# A nanobody against a biotin carboxyl carrier protein

## The starting design

The target is the biotin carboxyl carrier protein subunit of acetyl-CoA carboxylase from Micrococcales, or possibly one domain of it. The binder is a nanobody of 122 residues. All structures here are computed, and every verdict on binding comes from a prediction of the interface, not a measurement.

Target sequence: LRPLSRRGRMQRRLAERERASGPSQPEGRAPMPGSIVAVHVADGDVVHAGDPLVSIEAMKMEHPVLAPHDGTVHLLVALGDQVRRDQPVARVSEQETA

Starting nanobody: DVQLVESGGGSVQAGGSLRLSCAASGRIDSSYSIAWFRQAPGKEREFVVAILLSLGHESYADSVKGRFTISVDNAKDTVYLQMNSLKPEDTAVYYCAARRGWSRYAGYYDYWGLGTQVTVSS

The two are predicted to dock like this:
Amino acid sequence: LRPLSRRGRMQRRLAERERASGPSQPEGRAPMPGSIVAVHVADGDVVHAGDPLVSIEAMKMEHPVLAPHDGTVHLLVALGDQVRRDQPVARVSEQETA
Amino acid sequence: DVQLVESGGGSVQAGGSLRLSCAASGRIDSSYSIAWFRQAPGKEREFVVAILLSLGHESYADSVKGRFTISVDNAKDTVYLQMNSLKPEDTAVYYCAARRGWSRYAGYYDYWGLGTQVTVSS
């Protein structure tokens, strides 16, 4: 049984489980509404904490979203997308292994 | 295409300084990162520092923080690595590398120079 759309409900469930699993957030999130004007990494890349993932243009300024910790990137947005405040733009999985 | 040429390598005593240059030619724009990697004999190539040109975002390996500084001269399409307080452990061939976007991993870099030798005597 796959009952529903995966967008709203699944995203909420995943976010809640990941918060309960530890102190780090697995997601880079938009700090304000804006447009994705640059994507600095590819889906599946290995990154370190603090690495730039995407840039958001808001109020004519560019704001990078940085990796919250080391891991493997799963992009949730693409160049040109509009995002809202606190929207996840990438997930960084800590379970990456060399 | 992109070509990278390193210069400025040499021999110095421990505690000394060197400045490496990486002259870039071809189609590098602000979407690229320029990085320095180094490889000592018998060791794997290791990340030293990178800068993402569009953001000016810099990241340094822990072993070089506070001693090495990357900088960019856009007018000359040249990236510099200022190496201060050099230690014998810094002895290696230093490579300049470039890629579109950001990474600290050598395997993700598309363009490489031929390297310049740095030797630090105790």
């Amino acid at each position: 049984l796959r009952p529903l759309s995966r967008r709203g409900r699944m995203q909420r469930r995943l976010a809640e489980r990941e918060r309960a699993s530890g102190p780090s957030q697995p997601e880079g999130r938009a700090p304000m509404p804006g447009s994705i004007v640059a994507v600095h990494v590819a889906d599946g890349d290995v990154v370190h904490a603090g690495d730039p993932l995407v840039s958001i243009e808001a109020m004519k300024m560019e704001h990078p979203v940085l990796a919250p910790h080391d891991g493997t990137v799963h992009l949730l947005v693409a160049l040109g997308d509009q995002v809202r405040r606190d929207q996840p733009v990438a997930r960084v999985s800590e379970q990456e292994t060399a | 295409d992109v070509q990278l040429v390193e210069s400025g390598g040499g021999s110095v005593q421990a505690g000394g300084s060197l400045r490496l240059s990486c002259a870039a030619s071809g189609r590098i724009d602000s979407s690229y990162s320029i990085a320095w990697f180094r490889q000592a004999p018998g060791k794997e190539r290791e990340f030293v520092v990178a800068i993402l040109l569009s953001l000016g975002h810099e990241s340094y390996a822990d072993s070089v923080k506070g001693r090495f500084t990357i900088s960019v001269d856009n007018a000359k399409d040249t990236v510099y690595l200022q190496m201060n307080s050099l230690k014998p452990e810094d002895t290696a061939v230093y490579y300049c590398a470039a890629r579109r976007g950001w990474s600290r991993y050598a395997g993700y870099y598309d363009y490489w120079g031929l390297g310049t030798q740095v030797t630090v005597s105790s």

Residues are numbered sequentially along each chain, not by an antibody scheme.

The nanobody sits on the target through CDR2 and CDR3. In CDR2, L52 and L55 lie against target H40 and P52, with L55 also reaching P64, while H57 rests on P52 and hydrogen bonds to the backbone of target G50. In CDR3, W102 pairs its backbone with that of target H40, covers D51 and P52, and hydrogen bonds to D51. Binder R104, Y105 and Y108 line the target stretch that includes D45, V46 and H48.

## The stretch from target D45 to P52

The first variant is Y108N in CDR3, where the tyrosine lies against target D45 and hydrogen bonds to the backbone of V46. With Y108N in place, predicted binding is about the same as for the starting design, which remains the running best. The asparagine makes no lasting contact, so the tyrosine's interactions seem to add little on balance.

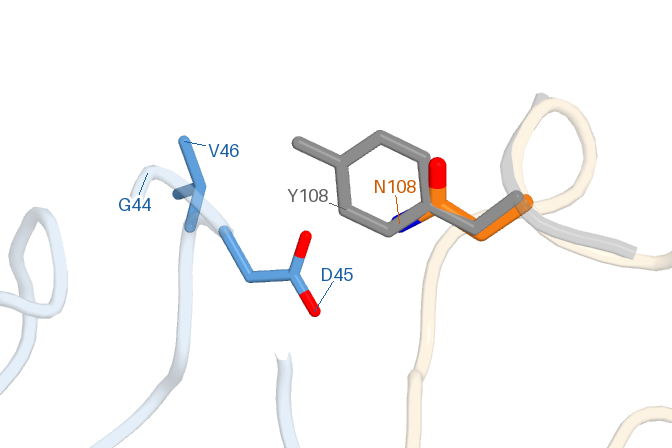
Y108N beside target G44, D45 and V46, with the old side chain in gray, the new one in orange and target residues in blue. The close-ups each come from a single predicted structure, whose polar contacts are dashed; a bond that most other predictions lack is treated as absent in the text.

The next variant combines H57Y and W102F. Binder H57 touches target G50 and P52, and W102 touches H40, D51 and P52. In the model, the pair appears to be neutral and is not kept. Y57 lies on target D51 and P52 and hydrogen bonds to D51, and binder R104 gains a salt bridge to that aspartate. F102 retains only the backbone bond to H40. A gain at one position may be cancelling a loss at the other.

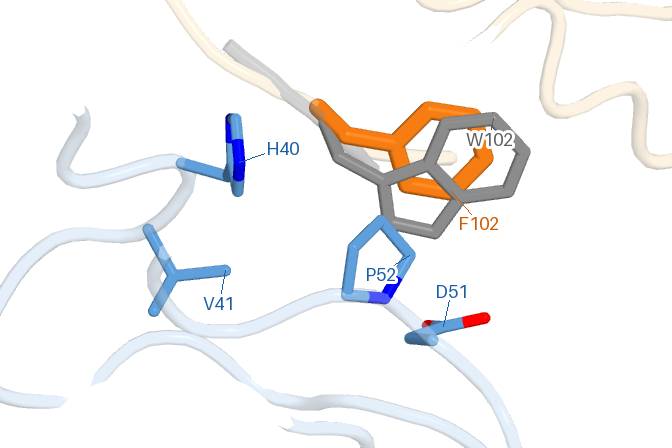
W102F with target H40, V41, D51 and P52.

H57Y is then paired with Y108N, replacing the histidine on target G50 and P52 and the tyrosine on D45 and V46. After these mutations, the binder is predicted to hold the target far more tightly than the running best does, and both are carried forward.

Y57 spreads over target G50, D51 and P52 and hydrogen bonds to D51. Binder R104 again bridges to D51, W102 comes off P52, and N108 only grazes D45. Since Y108N alone was neutral, the gain appears to need Y57, whose longer ring can cover the loop while offering a hydroxyl to the aspartate. Whether N108 also helps is unresolved.

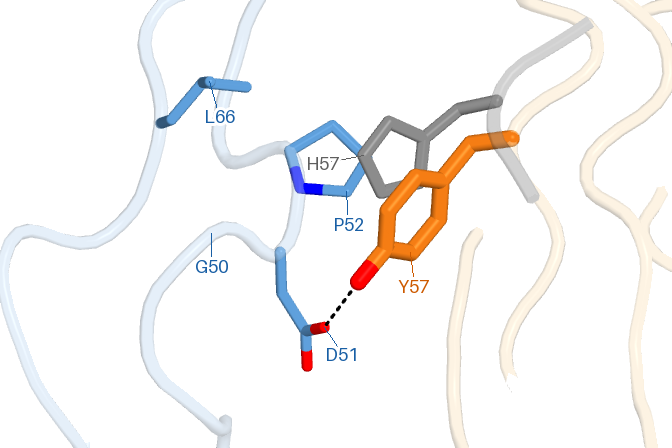
H57Y with target G50, D51, P52 and L66.

N108E puts an acid where the asparagine grazes target D45. The mutation renders the binder less potent in the prediction, so N108 stays. The glutamate ends up close to D45, and repulsion between their negative charges is the likely cost. Neither tyrosine nor asparagine brings such a charge.

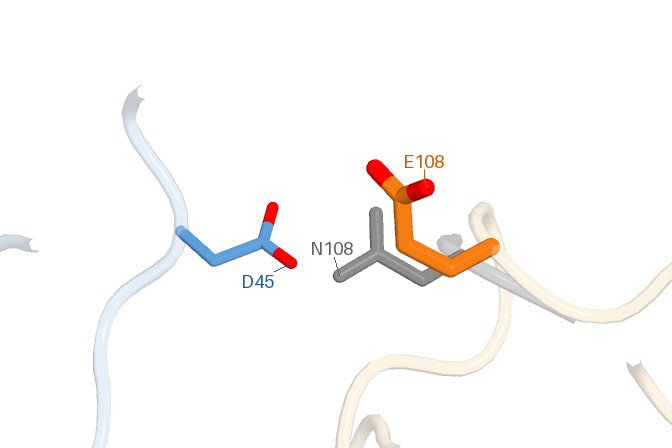
N108E next to target D45.

## The surface around target H40 and P52

L55T changes the CDR2 leucine that sits against target H40, P52 and P64. With L55T in place, predicted binding is far weaker than for the running best, and the leucine is retained. The model cannot place this variant with confidence, so there are no new contacts to read. A shorter, more polar threonine probably cannot fill the space among these rings as leucine does.

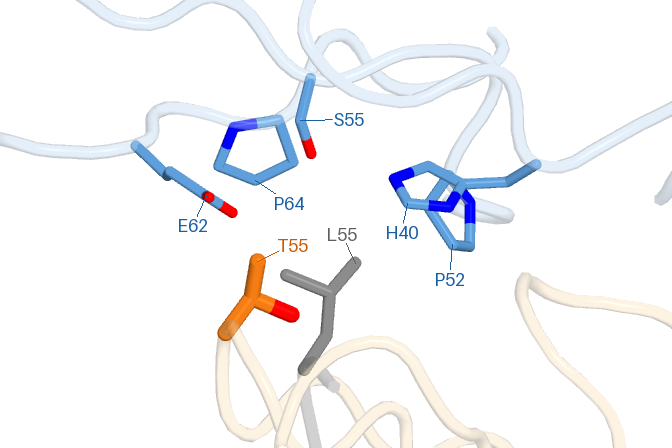
L55T with target H40, P52, S55, E62 and P64.

W102Y swaps the tryptophan that bonds to the backbone of target H40 and both covers and hydrogen bonds to D51. In the model, W102Y appears to compromise binding severely, and it is dropped. No reliable pose emerges. Tyrosine is aromatic and can donate a hydrogen bond, but its shape and donor position differ from those of the indole, which may matter beside D51.

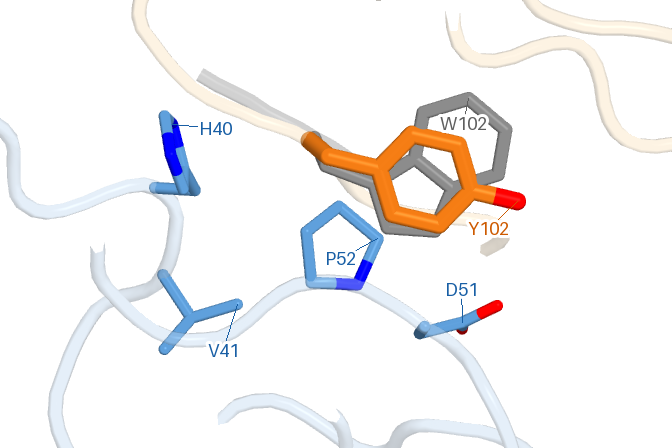
W102Y with target H40, V41, D51 and P52.

L52R and Y105R are introduced together. Binder L52 rests on target H40 and P52, and Y105 now rests only on V46. After these mutations, the binder is expected to hold on far more loosely than the running best does, and neither is kept. Its placement is uncertain. Each mutation puts a charge where there was a largely nonpolar contact, and either or both could be responsible.

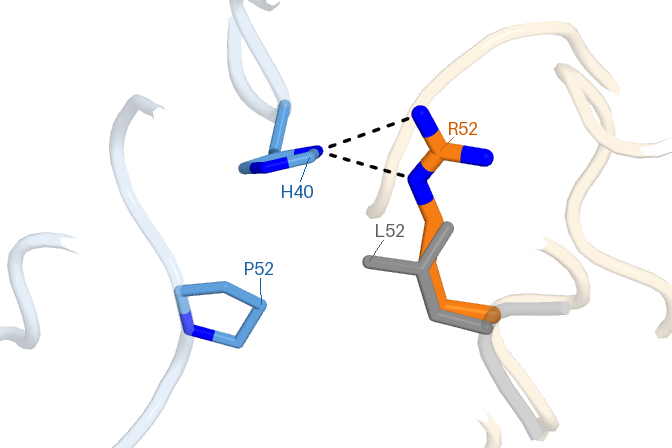
L52R with target H40 and P52.

Y57K replaces the tyrosine that covers target G50, D51 and P52 and hydrogen bonds to D51. It renders the binder far less potent by prediction, and Y57 stays. The model settles on no dependable pose. Lysine could in principle pair with the aspartate, but the result suggests that opposite charge cannot substitute for a flat ring on this loop.

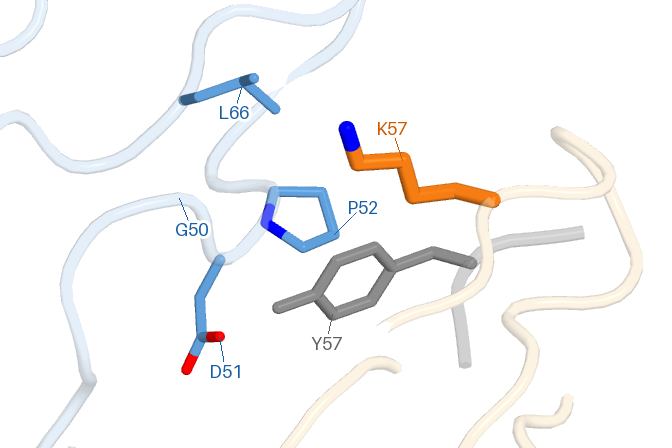
Y57K with target G50, D51, P52 and L66.

## The strands at target A38 and E62

S54R lengthens a CDR2 serine that only brushes target H40. With S54R in place, predicted binding is stronger than for the running best, and this variant takes over, carrying S54R, H57Y and Y108N. The arginine lies against target A38 and E62 and forms a salt bridge with E62. It probably helps by reaching a charged partner too distant for serine, without displacing any substantial contact.

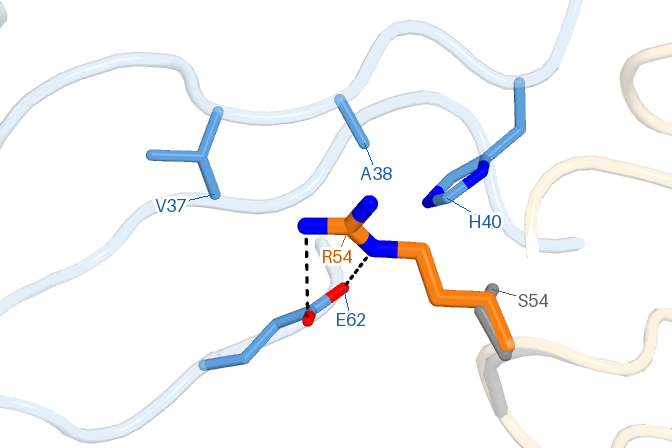
S54R with target V37, A38, H40 and E62.

## CDR3 and its neighbors along target H40 to D51

R99I and Y105M alter two CDR3 residues: R99 grazes target D45, and Y105 rests on V46. In the model, the pair appears to compromise binding and is set aside. Neither new side chain stays in contact with the target. The cost could come from losing the ring on V46, losing a positive charge near D45, or changing the shape of CDR3; this variant does not separate them.

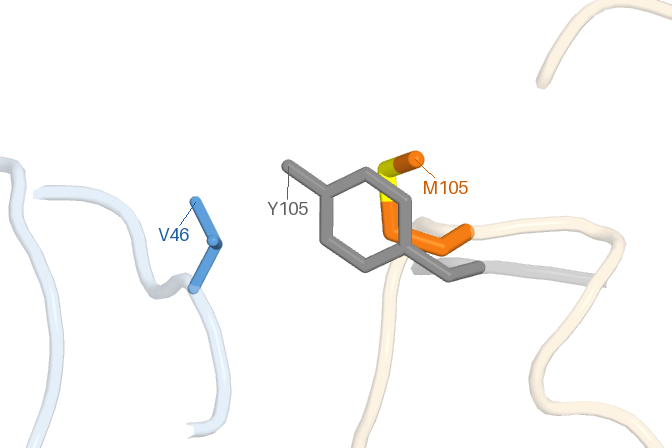
Y105M next to target V46.

W102H comes with Y105R. In the running best, W102 bonds to the backbone of target H40, lies on V41 and D51, and hydrogen bonds to D51, while Y105 touches V46. After both mutations, the binder is predicted to hold on more loosely, so they are not adopted.

H102 keeps the backbone bond and still touches D51, but loses V41 and the hydrogen bond to D51. R105 still lies on V46, and binder Y57 slips off target G50. The lost contacts point toward the smaller ring at 102, though R105 may share the cost.

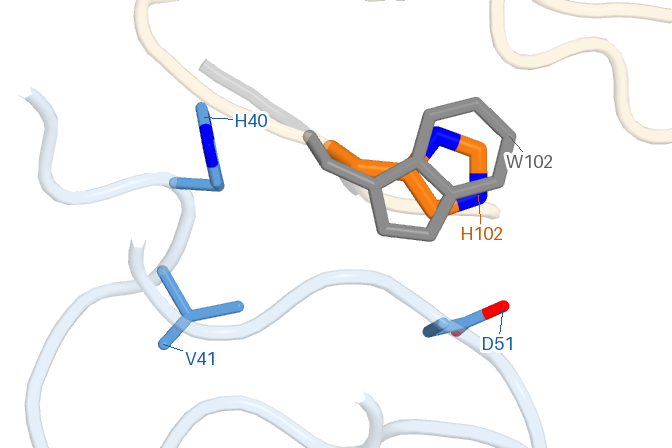
W102H with target H40, V41 and D51.

W102S is also paired with Y105R, replacing the same tryptophan on target H40, V41 and D51 and the same tyrosine on V46. Together they render the binder far less potent in the model, and the running best is unchanged. No trustworthy pose is found. This variant differs from the previous one only at 102, so the deeper drop suggests that histidine preserves some useful packing that serine cannot.

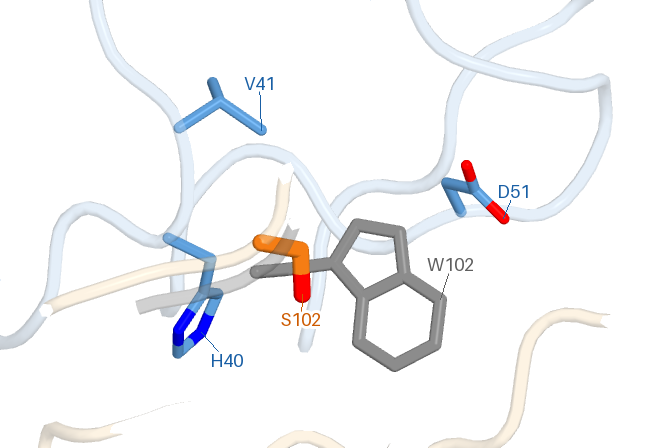
W102S with target H40, V41 and D51.

Y57K and R99G replace the CDR2 tyrosine on target G50, D51 and P52 and the CDR3 arginine at the edge of D45. With both in place, predicted binding is far weaker than for the running best, and both are discarded. The pose is again uncertain. Y57K caused a large drop by itself earlier, so little can be learned here about R99G.

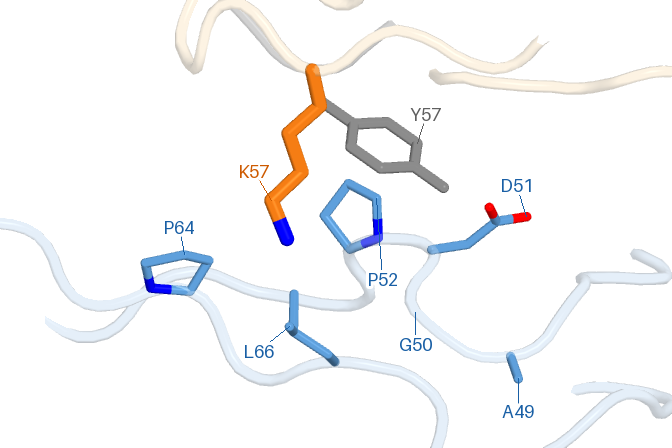
Y57K, with the variant laid onto the earlier design's pose, near target A49, G50, D51, P52, P64 and L66.

G101N and Y105E change a glycine that just brushes target H40 and the tyrosine on V46. In the model, they appear to compromise binding and are not carried forward. N101 now lies against H40, while E105 has no stable contact. The new contact evidently does not ensure a gain. Glycine's flexibility may matter next to binder W102, or the glutamate may be poorly placed, but neither effect is isolated.

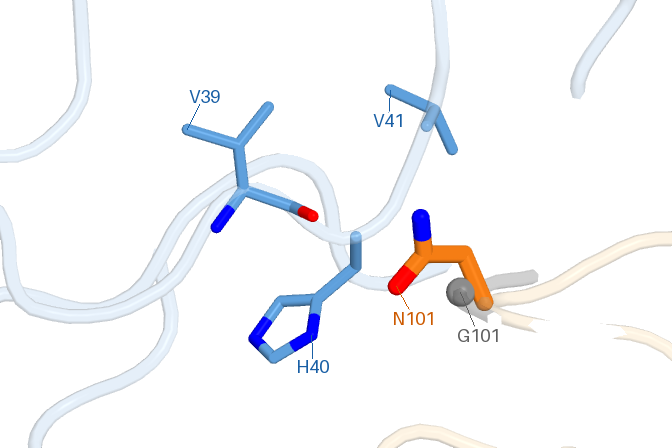
G101N with target V39, H40 and V41.

R99K and Y105Q replace the arginine that grazes target D45 and the tyrosine on V46. After these mutations, the binder is expected to hold on about as tightly as the running best, which stays as it is. K99 keeps a positive charge but makes no persistent contact, and Q105 hydrogen bonds to the backbone of V46. That bond may offset the lost ring, or the ring may contribute little.

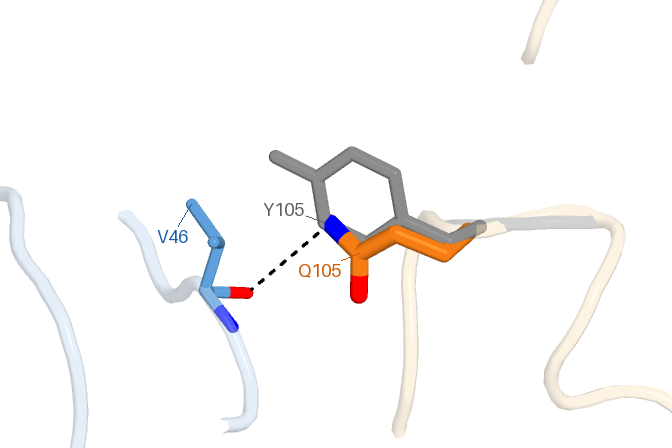
Y105Q next to target V46.

Y105D changes only the tyrosine on target V46. It renders the binder neither more nor less potent by prediction, and Y105 is retained. The aspartate makes no steady contact, so packing on V46 appears dispensable. This shifts suspicion toward the partner mutations in the earlier weakened pairs, although methionine, arginine and glutamate at 105 could each have costs of their own.

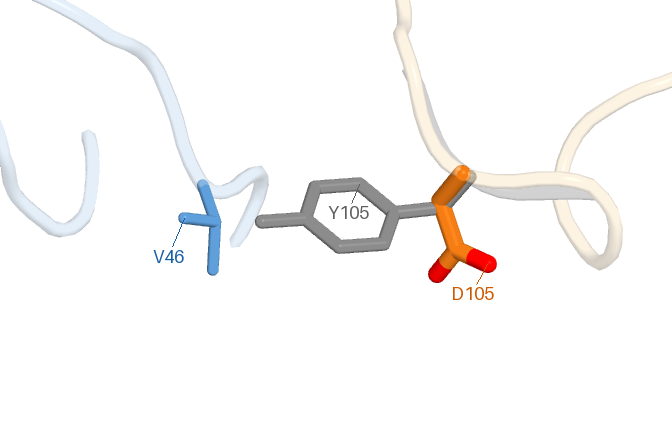
Y105D next to target V46.

## CDR2 over the loop at target G50 to P52

Y57E replaces the tyrosine that spans target G50, D51 and P52 and hydrogen bonds to D51. With Y57E in place, predicted binding is far weaker than for the running best, and it is not kept.

The glutamate lies on target P52 and P64, away from D51, as might be expected of like charges. Binder S59 gains a hydrogen bond to D51, R104 leans on D51 and W102 regains P52, but L55 loses H40 and P52. The new contacts apparently cannot make up for the missing ring and the disturbed leucine.

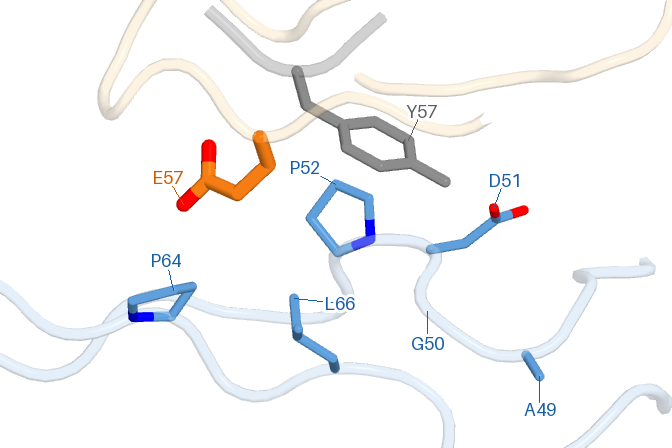
Y57E with target A49, G50, D51, P52, P64 and L66.

Y57N puts a neutral amide in place of the same ring on target G50, D51 and P52. In the model, it appears to compromise binding heavily, and Y57 stays. N57 hydrogen bonds to the backbone of G50 and touches P52, much as the starting histidine did, and binder W102 returns to P52. Position 57 no longer engages D51, which suggests that a polar group is not enough without the tyrosine's reach and breadth.

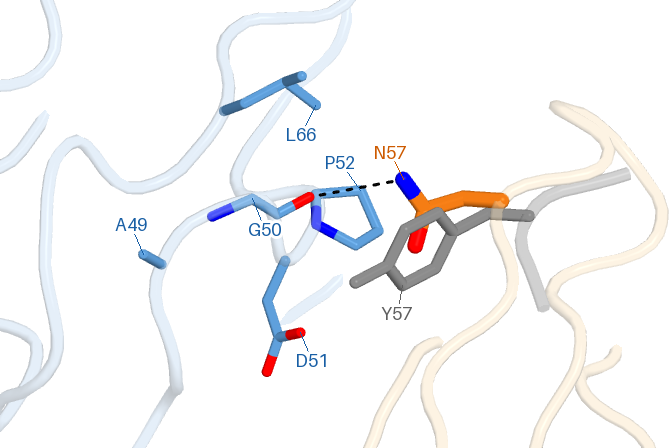
Y57N with target A49, G50, D51, P52 and L66.

R54V and Y57L replace the arginine on target A38 and E62 and the tyrosine on G50, D51 and P52. After these mutations, the binder is predicted to hold on far more loosely than the running best does, and neither is adopted. The pose shifts: V54 only skims target H40 and E62, L57 touches just P52, and binder W102 picks up P52. The salt bridge to E62 and the tyrosine's bond to D51 vanish together, so the loss cannot be divided between them.

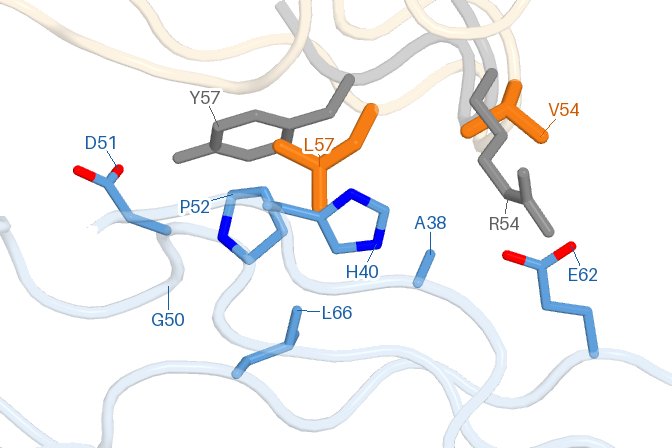
Y57L and R54V with target A38, H40, G50, D51, P52, E62 and L66.

## What the target wants

The best design overall carries S54R, H57Y and Y108N. It is predicted to bind far better than the starting nanobody, with a confidently modelled interface.

Final sequence: DVQLVESGGGSVQAGGSLRLSCAASGRIDSSYSIAWFRQAPGKEREFVVAILLRLGYESYADSVKGRFTISVDNAKDTVYLQMNSLKPEDTAVYYCAARRGWSRYAGNYDYWGLGTQVTVSS

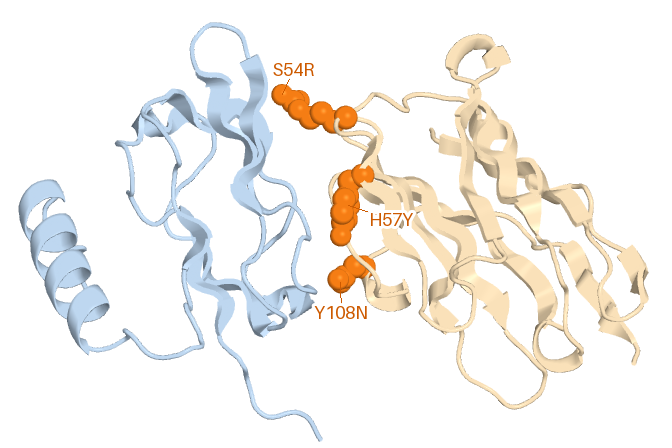
The whole final complex, with the target in pale blue, the binder in pale orange and the side chains that differ from the start as orange spheres.

The predictions favor a binder that surrounds target D51 and covers the nearby H40 and P52. At binder position 57 they favor tyrosine, a broad ring on the loop with a hydrogen bond to D51; lysine, glutamate and asparagine each fare far worse. At 102 they favor tryptophan, which lies on target V41 and D51 and bonds to both D51 and the H40 backbone. Even tyrosine is a poor substitute there, and phenylalanine breaks even only in a variant that also introduces Y57.

Around this core, the predictions favor leucine at 55 against target H40, P52 and P64, and arginine at 54 to reach E62. Binder L52 on target H40 and R104 on H48 and D51 complete the modelled interface, though neither is tested alone.

The edge near target D45 and V46 is more forgiving, since binder positions 105 and 108 can each lose their tyrosine with little predicted change. The things to avoid are an acid at 108 beside D45, a small polar residue at 55, and giving up the large rings at 57 and 102.